Nanobody variants against a Bacillus DUF2187 domain-containing protein

Target, the Bacillus DUF2187 protein (possibly a single domain of it): MQAKIGETIVFERDGMEITGIVIKKYERSILIEIVTVMGGDFPYDRTVVNHKKYRLCIDKNKWETFYV

Starting nanobody (VHH): EVQLVESGGGLVQPGGSLRLSCAASGRTDGLVLMAWFRQAPGQEREFVAGIELEDDIPLYADSVRGRFTNSRDNSKNTLYLQMNSLRAEDTAVYYCAASSDIDTDEFDRPEDYGYWGQGTLVTVSS

The two are predicted to dock like this:
């Protein structure tokens, strides 16, 4: 499943957990704006992430999320 | 075959400004990313700033964000780097690089760029 422009994704790089908002989509990757960084310092404002290396961030307030 | 030619380097005082240019020629219609890297003596080349060429989306290292600005001349395939508020630690040889592939995991690795210029020296010294 590939993320769409405007969606939030999470990926791991160099021991960090990083989230970002998709601003452009390519055949095998996305360009994202960095939102959060946990576990280190990611020294760039934007980056590229391969489609195989990220997950969509699931919004817990969606009605279809009912494992509680 | 793409050729990149940098210009605009020189000696400048701390707090000063320079504008670097990178003229791209040849078969440039396949390029999707252009970037500036820099290398100080005894250091590895480090990413400074880039621009995604379809929508002119800039990317910056945190060390230069707010001080350096990428821009392009749409008619001439020329990438500019406006460097303001220069500091001694900005002293380096600056290289222009380009890639025909945005589908990499990391934009900041020199080995992912297929085309390179000769470099232009920027010295920031009082």
């Amino acid at each position: 499943m590939q993320a769409k422009i405007g969606e939030t994704i999470v990926f791991e790089r160099d021991g960090m957990e990083i989230t970002g908002i998709v601003i452009k989509k390519y055949e095998r990757s996305i360009l994202i704006e960095i939102v959060t960084v946990m576990g280190g310092d990611f020294p760039y404002d934007r980056t590229v992430v391969n489609h195989k290396k990220y997950r969509l961030c699931i919004d817990k307030n969606k009605w279809e999320t009912f494992y509680v | 075959e793409v050729q990149l030619v940098e210009s605009g380097g020189g000696l400048v005082q701390p707090g000063g400004s320079l504008r670097l240019s990178c003229a791209a020629s040849g078969r440039t219609d396949g390029l999707v990313l252009m970037a500036w890297f820099r290398q100080a003596p005894g250091q590895e080349r480090e990413f400074v700033a880039g621009i995604e060429l379809e929508d002119d989306i800039p990317l910056y290292a945190d060390s230069v964000r707010g001080r350096f600005t990428n821009s392009r001349d749409n008619s001439k395939n020329t990438l500019y780097l406006q460097m303001n508020s220069l500091r001694a630690e900005d002293t380096a040889v600056y290289y222009c690089a380009a890639s025909s592939d945005i589908d990499t995991d990391e934009f900041d690795r020199p080995e992912d760029y297929g085309y390179w210029g000769q470099g232009t020296l920027v010295t920031v010294s009082s």

The site comprised target strand residues R13, I23, K24, S29, L31 and R46 to N50, with loop residues D14, Y26 to R28, F42 to D45 and K53. At the start, the binder's CDR2 faced target K24, Y26, L31 and R46, its framework met P43 to D45, and CDR3 stretched from R28 across V48 to R13, K53 and Y44. Numbering is sequential along each chain, without an antibody scheme.

All structures and outcomes here were computed by a predictive model, and none was measured at the bench. Each variant was made from, and compared with, the best design so far, called the baseline.

The first variant, P58S, D103A, T104E and D108H, was predicted to bind better than the starting design. A103 gave up the aspartate's bonds to target R28 and S29, but E104 took over the R28 salt bridge and hydrogen-bonded to target N50. H108 traded a hydrogen bond with target Y44 for broader contact across F42, Y44 and T47, while S58 kept the backbone bond to target R46. No single substitution could be credited, and all four entered the baseline.

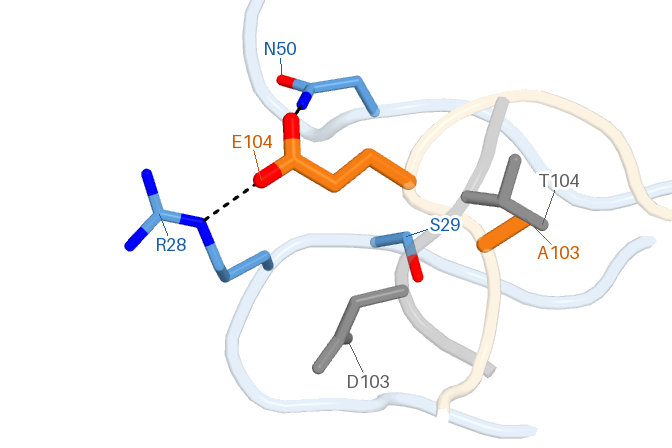
D103A and T104E near target R28, S29 and N50, with the old binder laid onto the new pose (old side chains gray, new ones orange, target residues blue). Throughout, dashed lines are the polar contacts of just the one model drawn; some don't hold up in repeat predictions, and the text doesn't count them.

E52R with E54S, in CDR2, was predicted to be severely damaging. Both glutamates had formed salt bridges with target K24, and E52 had also rested against target Y26. The model could not place this variant reliably, so its contacts are unknown. Removing both acids and putting a positive charge near the lysine was a plausible cause.

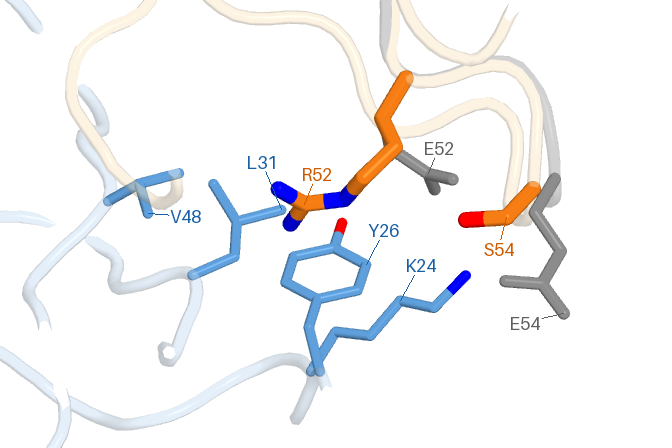
E52R and E54S laid onto the earlier design's pose, with target K24, Y26, L31 and V48.

For E104G, in CDR3, predicted binding was essentially unchanged. Glycine lost the salt bridge to target R28 and the hydrogen bonds to N50, and only grazed the surface. Those bonds therefore seemed dispensable, although a new hydrogen bond from binder E52 to target Y26 may have compensated. The baseline kept E104.

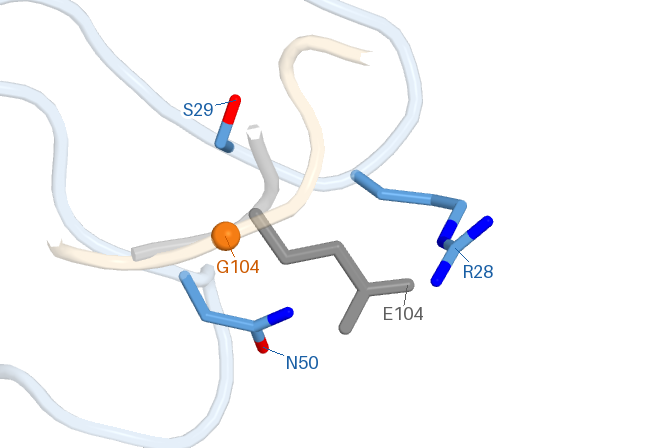
E104G beside target R28, S29 and N50.

The single substitution E52L was predicted to bind worse. Leucine stayed against target Y26 and reached L31, but it had no charge to offer target K24, and binder E54 lost its salt bridge to that lysine too. Hydrophobic contact apparently could not replace charge pairing here, and E52 stayed.

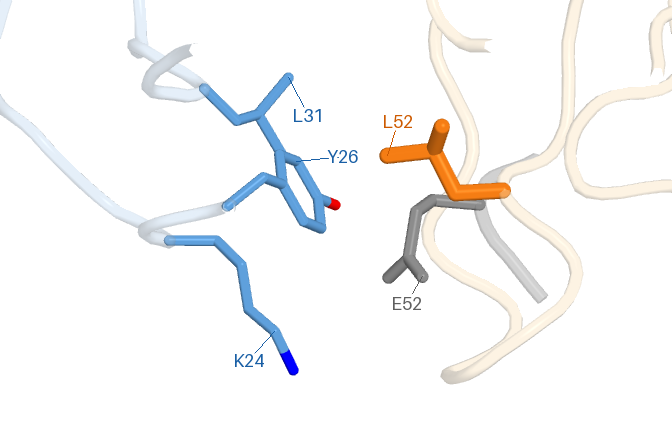
E52L with target K24, Y26 and L31.

E104Q was predicted to be tolerated, with no clear gain or loss. The neutral amide left target R28 and N50 and merely brushed S29 and V48, and binder D105 lost a salt bridge to target R13. Like glycine, glutamine suggested that position 104 did not need a charge. It was not adopted.

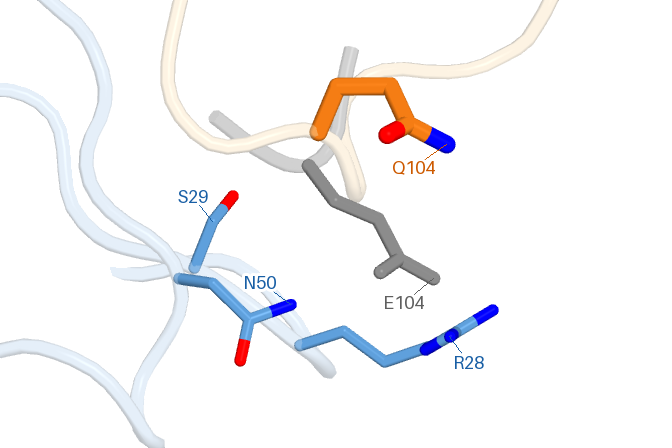
E104Q near target R28, S29 and N50.

A variant combining I57L, S58D, E104A and D105E was predicted to bind far worse. In CDR2, L57 still met target K24 and L31 but no longer R46, while D58 preserved the backbone bond to R46. In CDR3, A104 let go of target R28 and N50. The longer E105 kept the salt bridge to target K53 but lost the one to R13 and a hydrogen bond to the N50 backbone. Given the earlier results at 104, alanine was the least likely cause, but the other substitutions could not be separated.

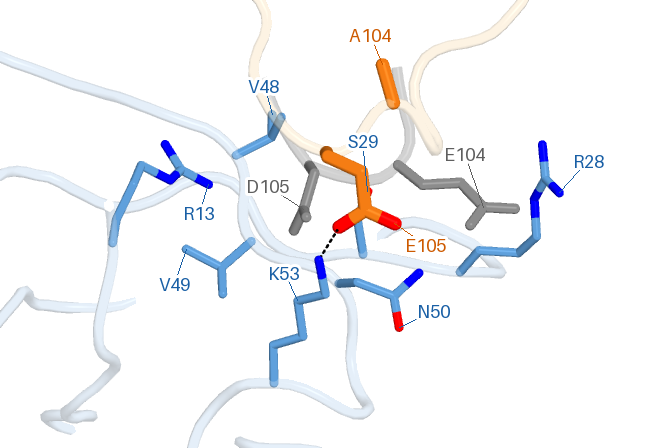
D105E and E104A with target R13, R28, S29, V48, V49, N50 and K53.

Making E52T, L59N, I102Y and D105T together was also predicted to be very damaging, and left the binder's position uncertain. The variant removed the acids paired with target K24 and with R13 and K53. It also put a polar amide where L59 had leaned on target R46, and a bulky ring where I102 had fitted against target Y26 and V48. Losing E52 may have contributed, as E52L suggested, but no substitution was isolated.

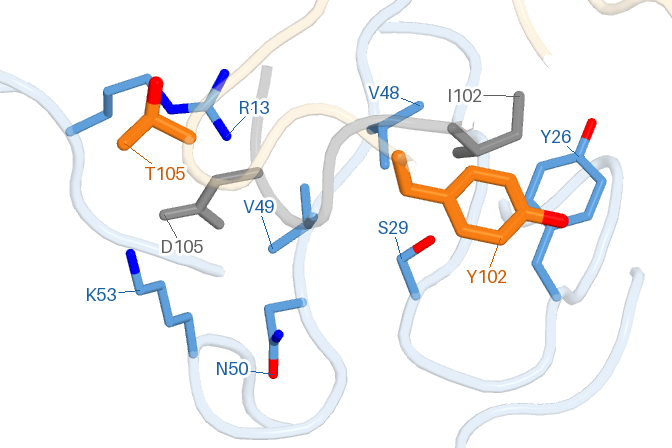
D105T and I102Y with target R13, Y26, S29, V48, V49, N50 and K53.

With S58A and H108F, the nanobody was predicted to bind worse. A58 retained the bond to target R46, as expected of a contact made through the backbone. F108 lay against target Y44 and T47 but lost the histidine's contact with F42. The smaller, polar ring may have suited this patch better, though an effect of losing the serine could not be excluded. The baseline stood.

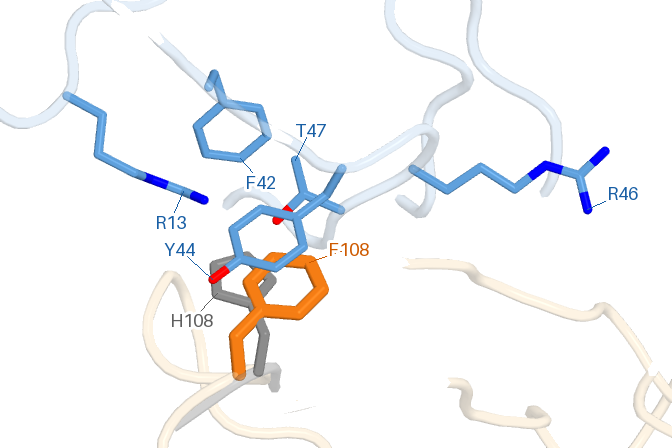
H108F among target R13, F42, Y44, R46 and T47.

S99T and A103D, both in CDR3, were together predicted to be advantageous. Neither serine nor threonine at 99 made lasting contact with the target, so any effect there was presumably indirect. The restored D103 lay against target R28, hydrogen-bonded to its backbone and bonded to N50 through its own backbone, despite coming near the like-charged target E27. Binder E104 gave up its R28 salt bridge, while I102 regained a backbone bond to target S29. The pair joined the baseline, their separate contributions unknown.

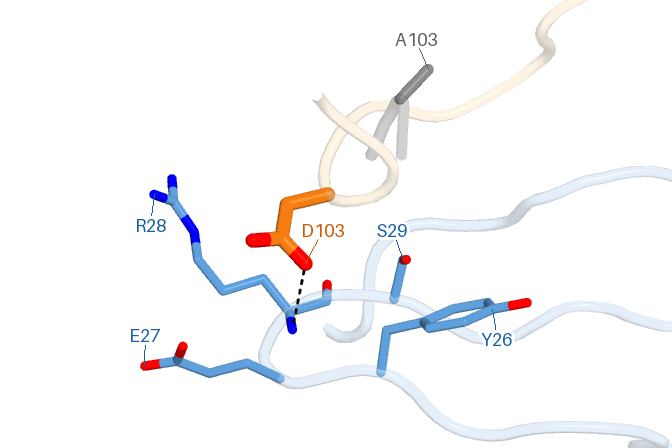
A103D near target Y26, E27, R28 and S29, with the old binder laid onto the new pose.

F107I, further along CDR3, was predicted to bind better. In the baseline, phenylalanine had rested only on target V48, whereas isoleucine covered both T47 and V48. Binder D105 also regained a backbone bond to target R13, although E106 lost its backbone pairing with V48. The compact, branched side chain probably fitted this strand more closely than the ring, and I107 was carried forward.

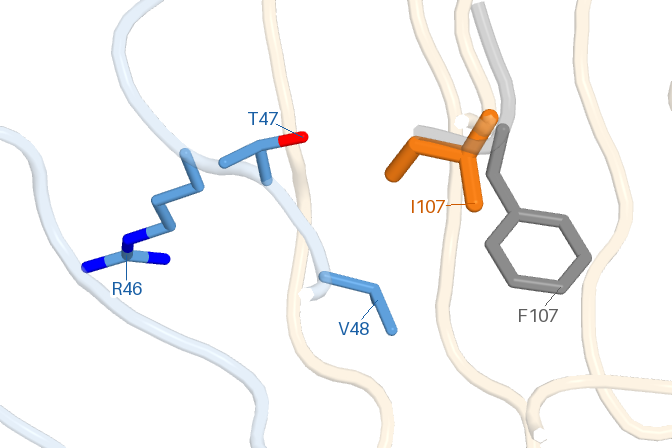
F107I against target R46, T47 and V48.

E106N made no appreciable difference to predicted binding. Asparagine kept the contact with target R13 and removed a negative charge near target D14, while binder D105 slipped off target V49. Any repulsion from D14 seemed to cost little, and E106 was retained.

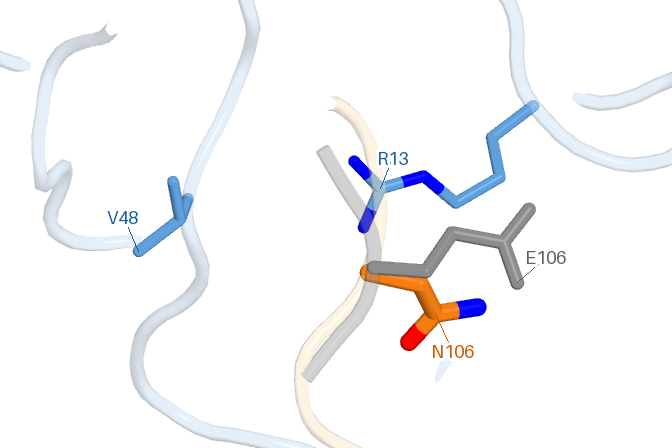
E106N with target R13 and V48.

Tried on the updated baseline, E104G was again predicted to be neutral. By then the glutamate only skimmed target S29 and V48, so there was little to lose. Binder D105 exchanged its contact with target V49 for a hydrogen bond to the N50 backbone. The baseline did not change.

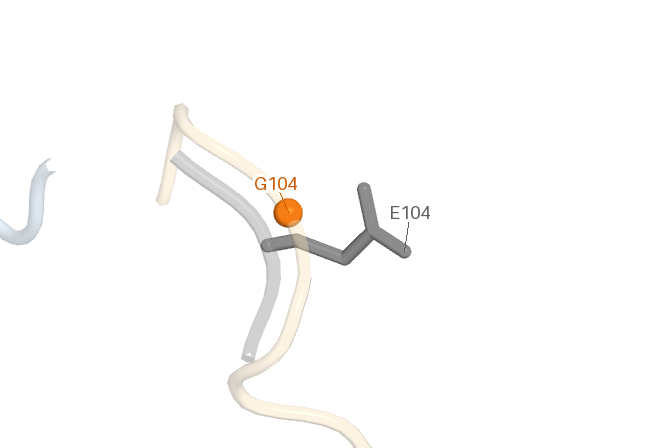
E104G, with no target residue close enough to be drawn.

The combination of E52G, E54R, D55E and I107P was predicted to bind much worse. G52 and R54 no longer held on to the target, and E55 touched target K24 without forming a salt bridge, leaving that lysine with no acidic partner. P107 preserved the contacts with target T47 and V48, although binder I102 and D105 lost backbone bonds. The dismantled acidic cluster was the likeliest explanation, but proline may also have disturbed CDR3.

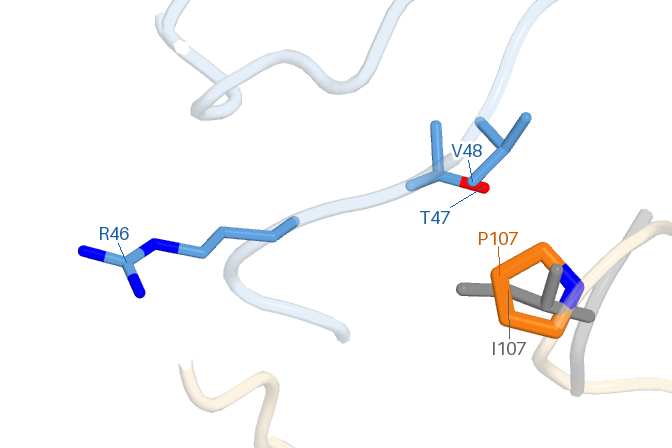
I107P beside target R46, T47 and V48.

I102L was predicted to be tolerated, binding about as well as the baseline. Leucine kept the contact with target Y26 and the backbone bond to S29 but missed V48, and binder D103 lost its bond to the target R28 backbone. Either aliphatic isomer seemed adequate, and I102 stayed.

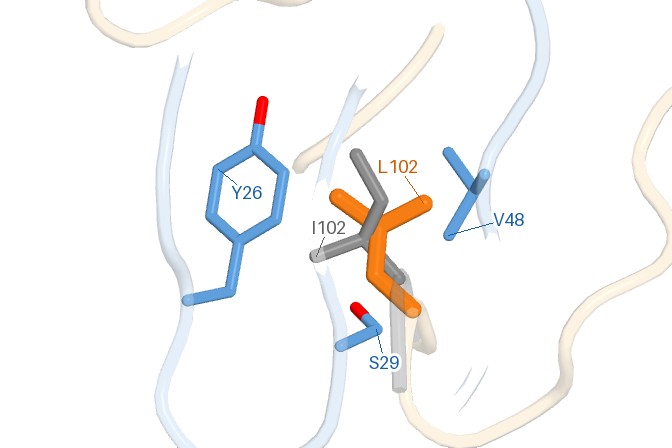
I102L with target Y26, S29 and V48.

Predicted binding was far worse for I57F, S58K, L59N and D105E combined. F57 shifted from target R46 toward I23 while staying on K24 and L31, and both K58 and N59 maintained contact with R46. E105 withdrew from target R13, V49, N50 and K53, and binder E52 lost its hydrogen bond to target Y26. Position 105 showed the largest change in contacts, but that did not establish it as the cause.

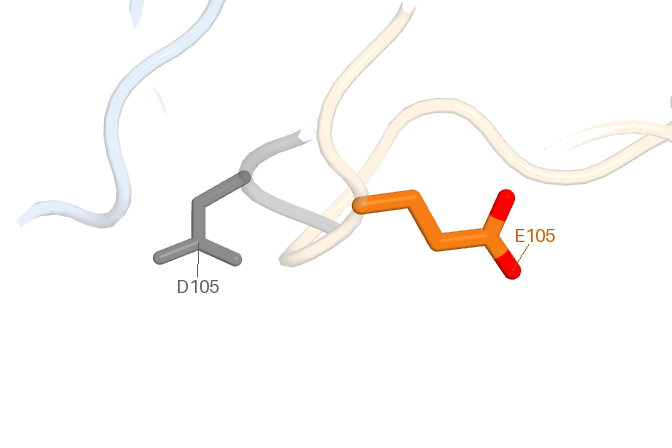
D105E, with the old binder laid onto the new pose and no target residue near enough to be drawn.

E104G with D105G left predicted binding about level. G104 stayed clear of the target, and G105 gave up the salt bridge to target K53 and the contacts with R13, V49 and N50. Binder D103 gained hydrogen bonds to target S29 as I102 lost its own. D105 was thus dispensable in this setting, perhaps because a flexible loop could resettle, so its lost contacts alone seemed unlikely to explain the earlier declines. Neither glycine was kept.

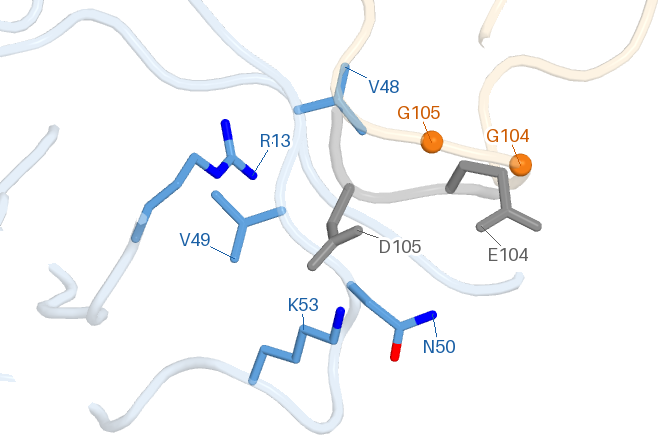
D105G and E104G with target R13, V48, V49, N50 and K53.

The best design overall was the baseline established by F107I, which differed from the start by P58S, S99T, T104E, F107I and D108H. It was predicted to bind far better than the starting nanobody, with a confidently modelled interface.

Final sequence: EVQLVESGGGLVQPGGSLRLSCAASGRTDGLVLMAWFRQAPGQEREFVAGIELEDDISLYADSVRGRFTNSRDNSKNTLYLQMNSLRAEDTAVYYCAATSDIDEDEIHRPEDYGYWGQGTLVTVSS

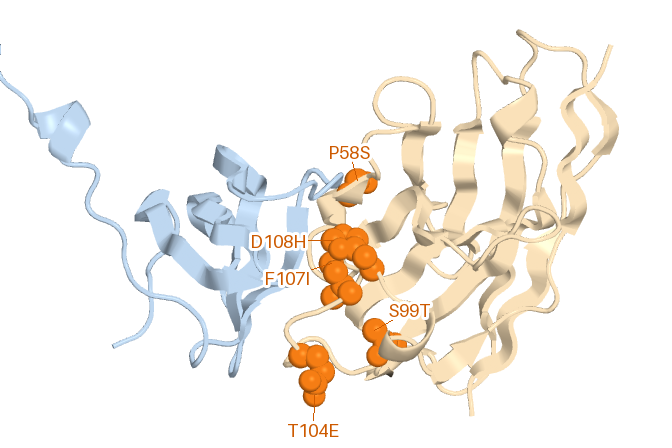
The whole final complex, with the target pale blue, the binder pale orange and side chains that differ from the start as orange spheres.

The predictions favored a binder that surrounded target K24 with acids, here E52, E54 and D55, with the clearest evidence for E52. They favored aliphatic side chains on the neighbouring surface: isoleucine or leucine at 102 against target Y26, and isoleucine over phenylalanine at 107 against T47 and V48. H108 on the target's F42 and Y44 patch, D103 beside its R28, and S58 and T99 were supported only in combinations. The binder's framework contacts with target P43 to D45, through F47, Y60, A61, D62 and R65, persisted in the final design but were never varied.

Binder positions 104 and 106 did not need their charge, and 105 accepted glycine alongside G104. The predictions argued most consistently against stripping or reversing the negative charge around target K24. Variants that replaced binder I57 or L59, or put glutamate or threonine at 105, also fared poorly, though always with other substitutions present.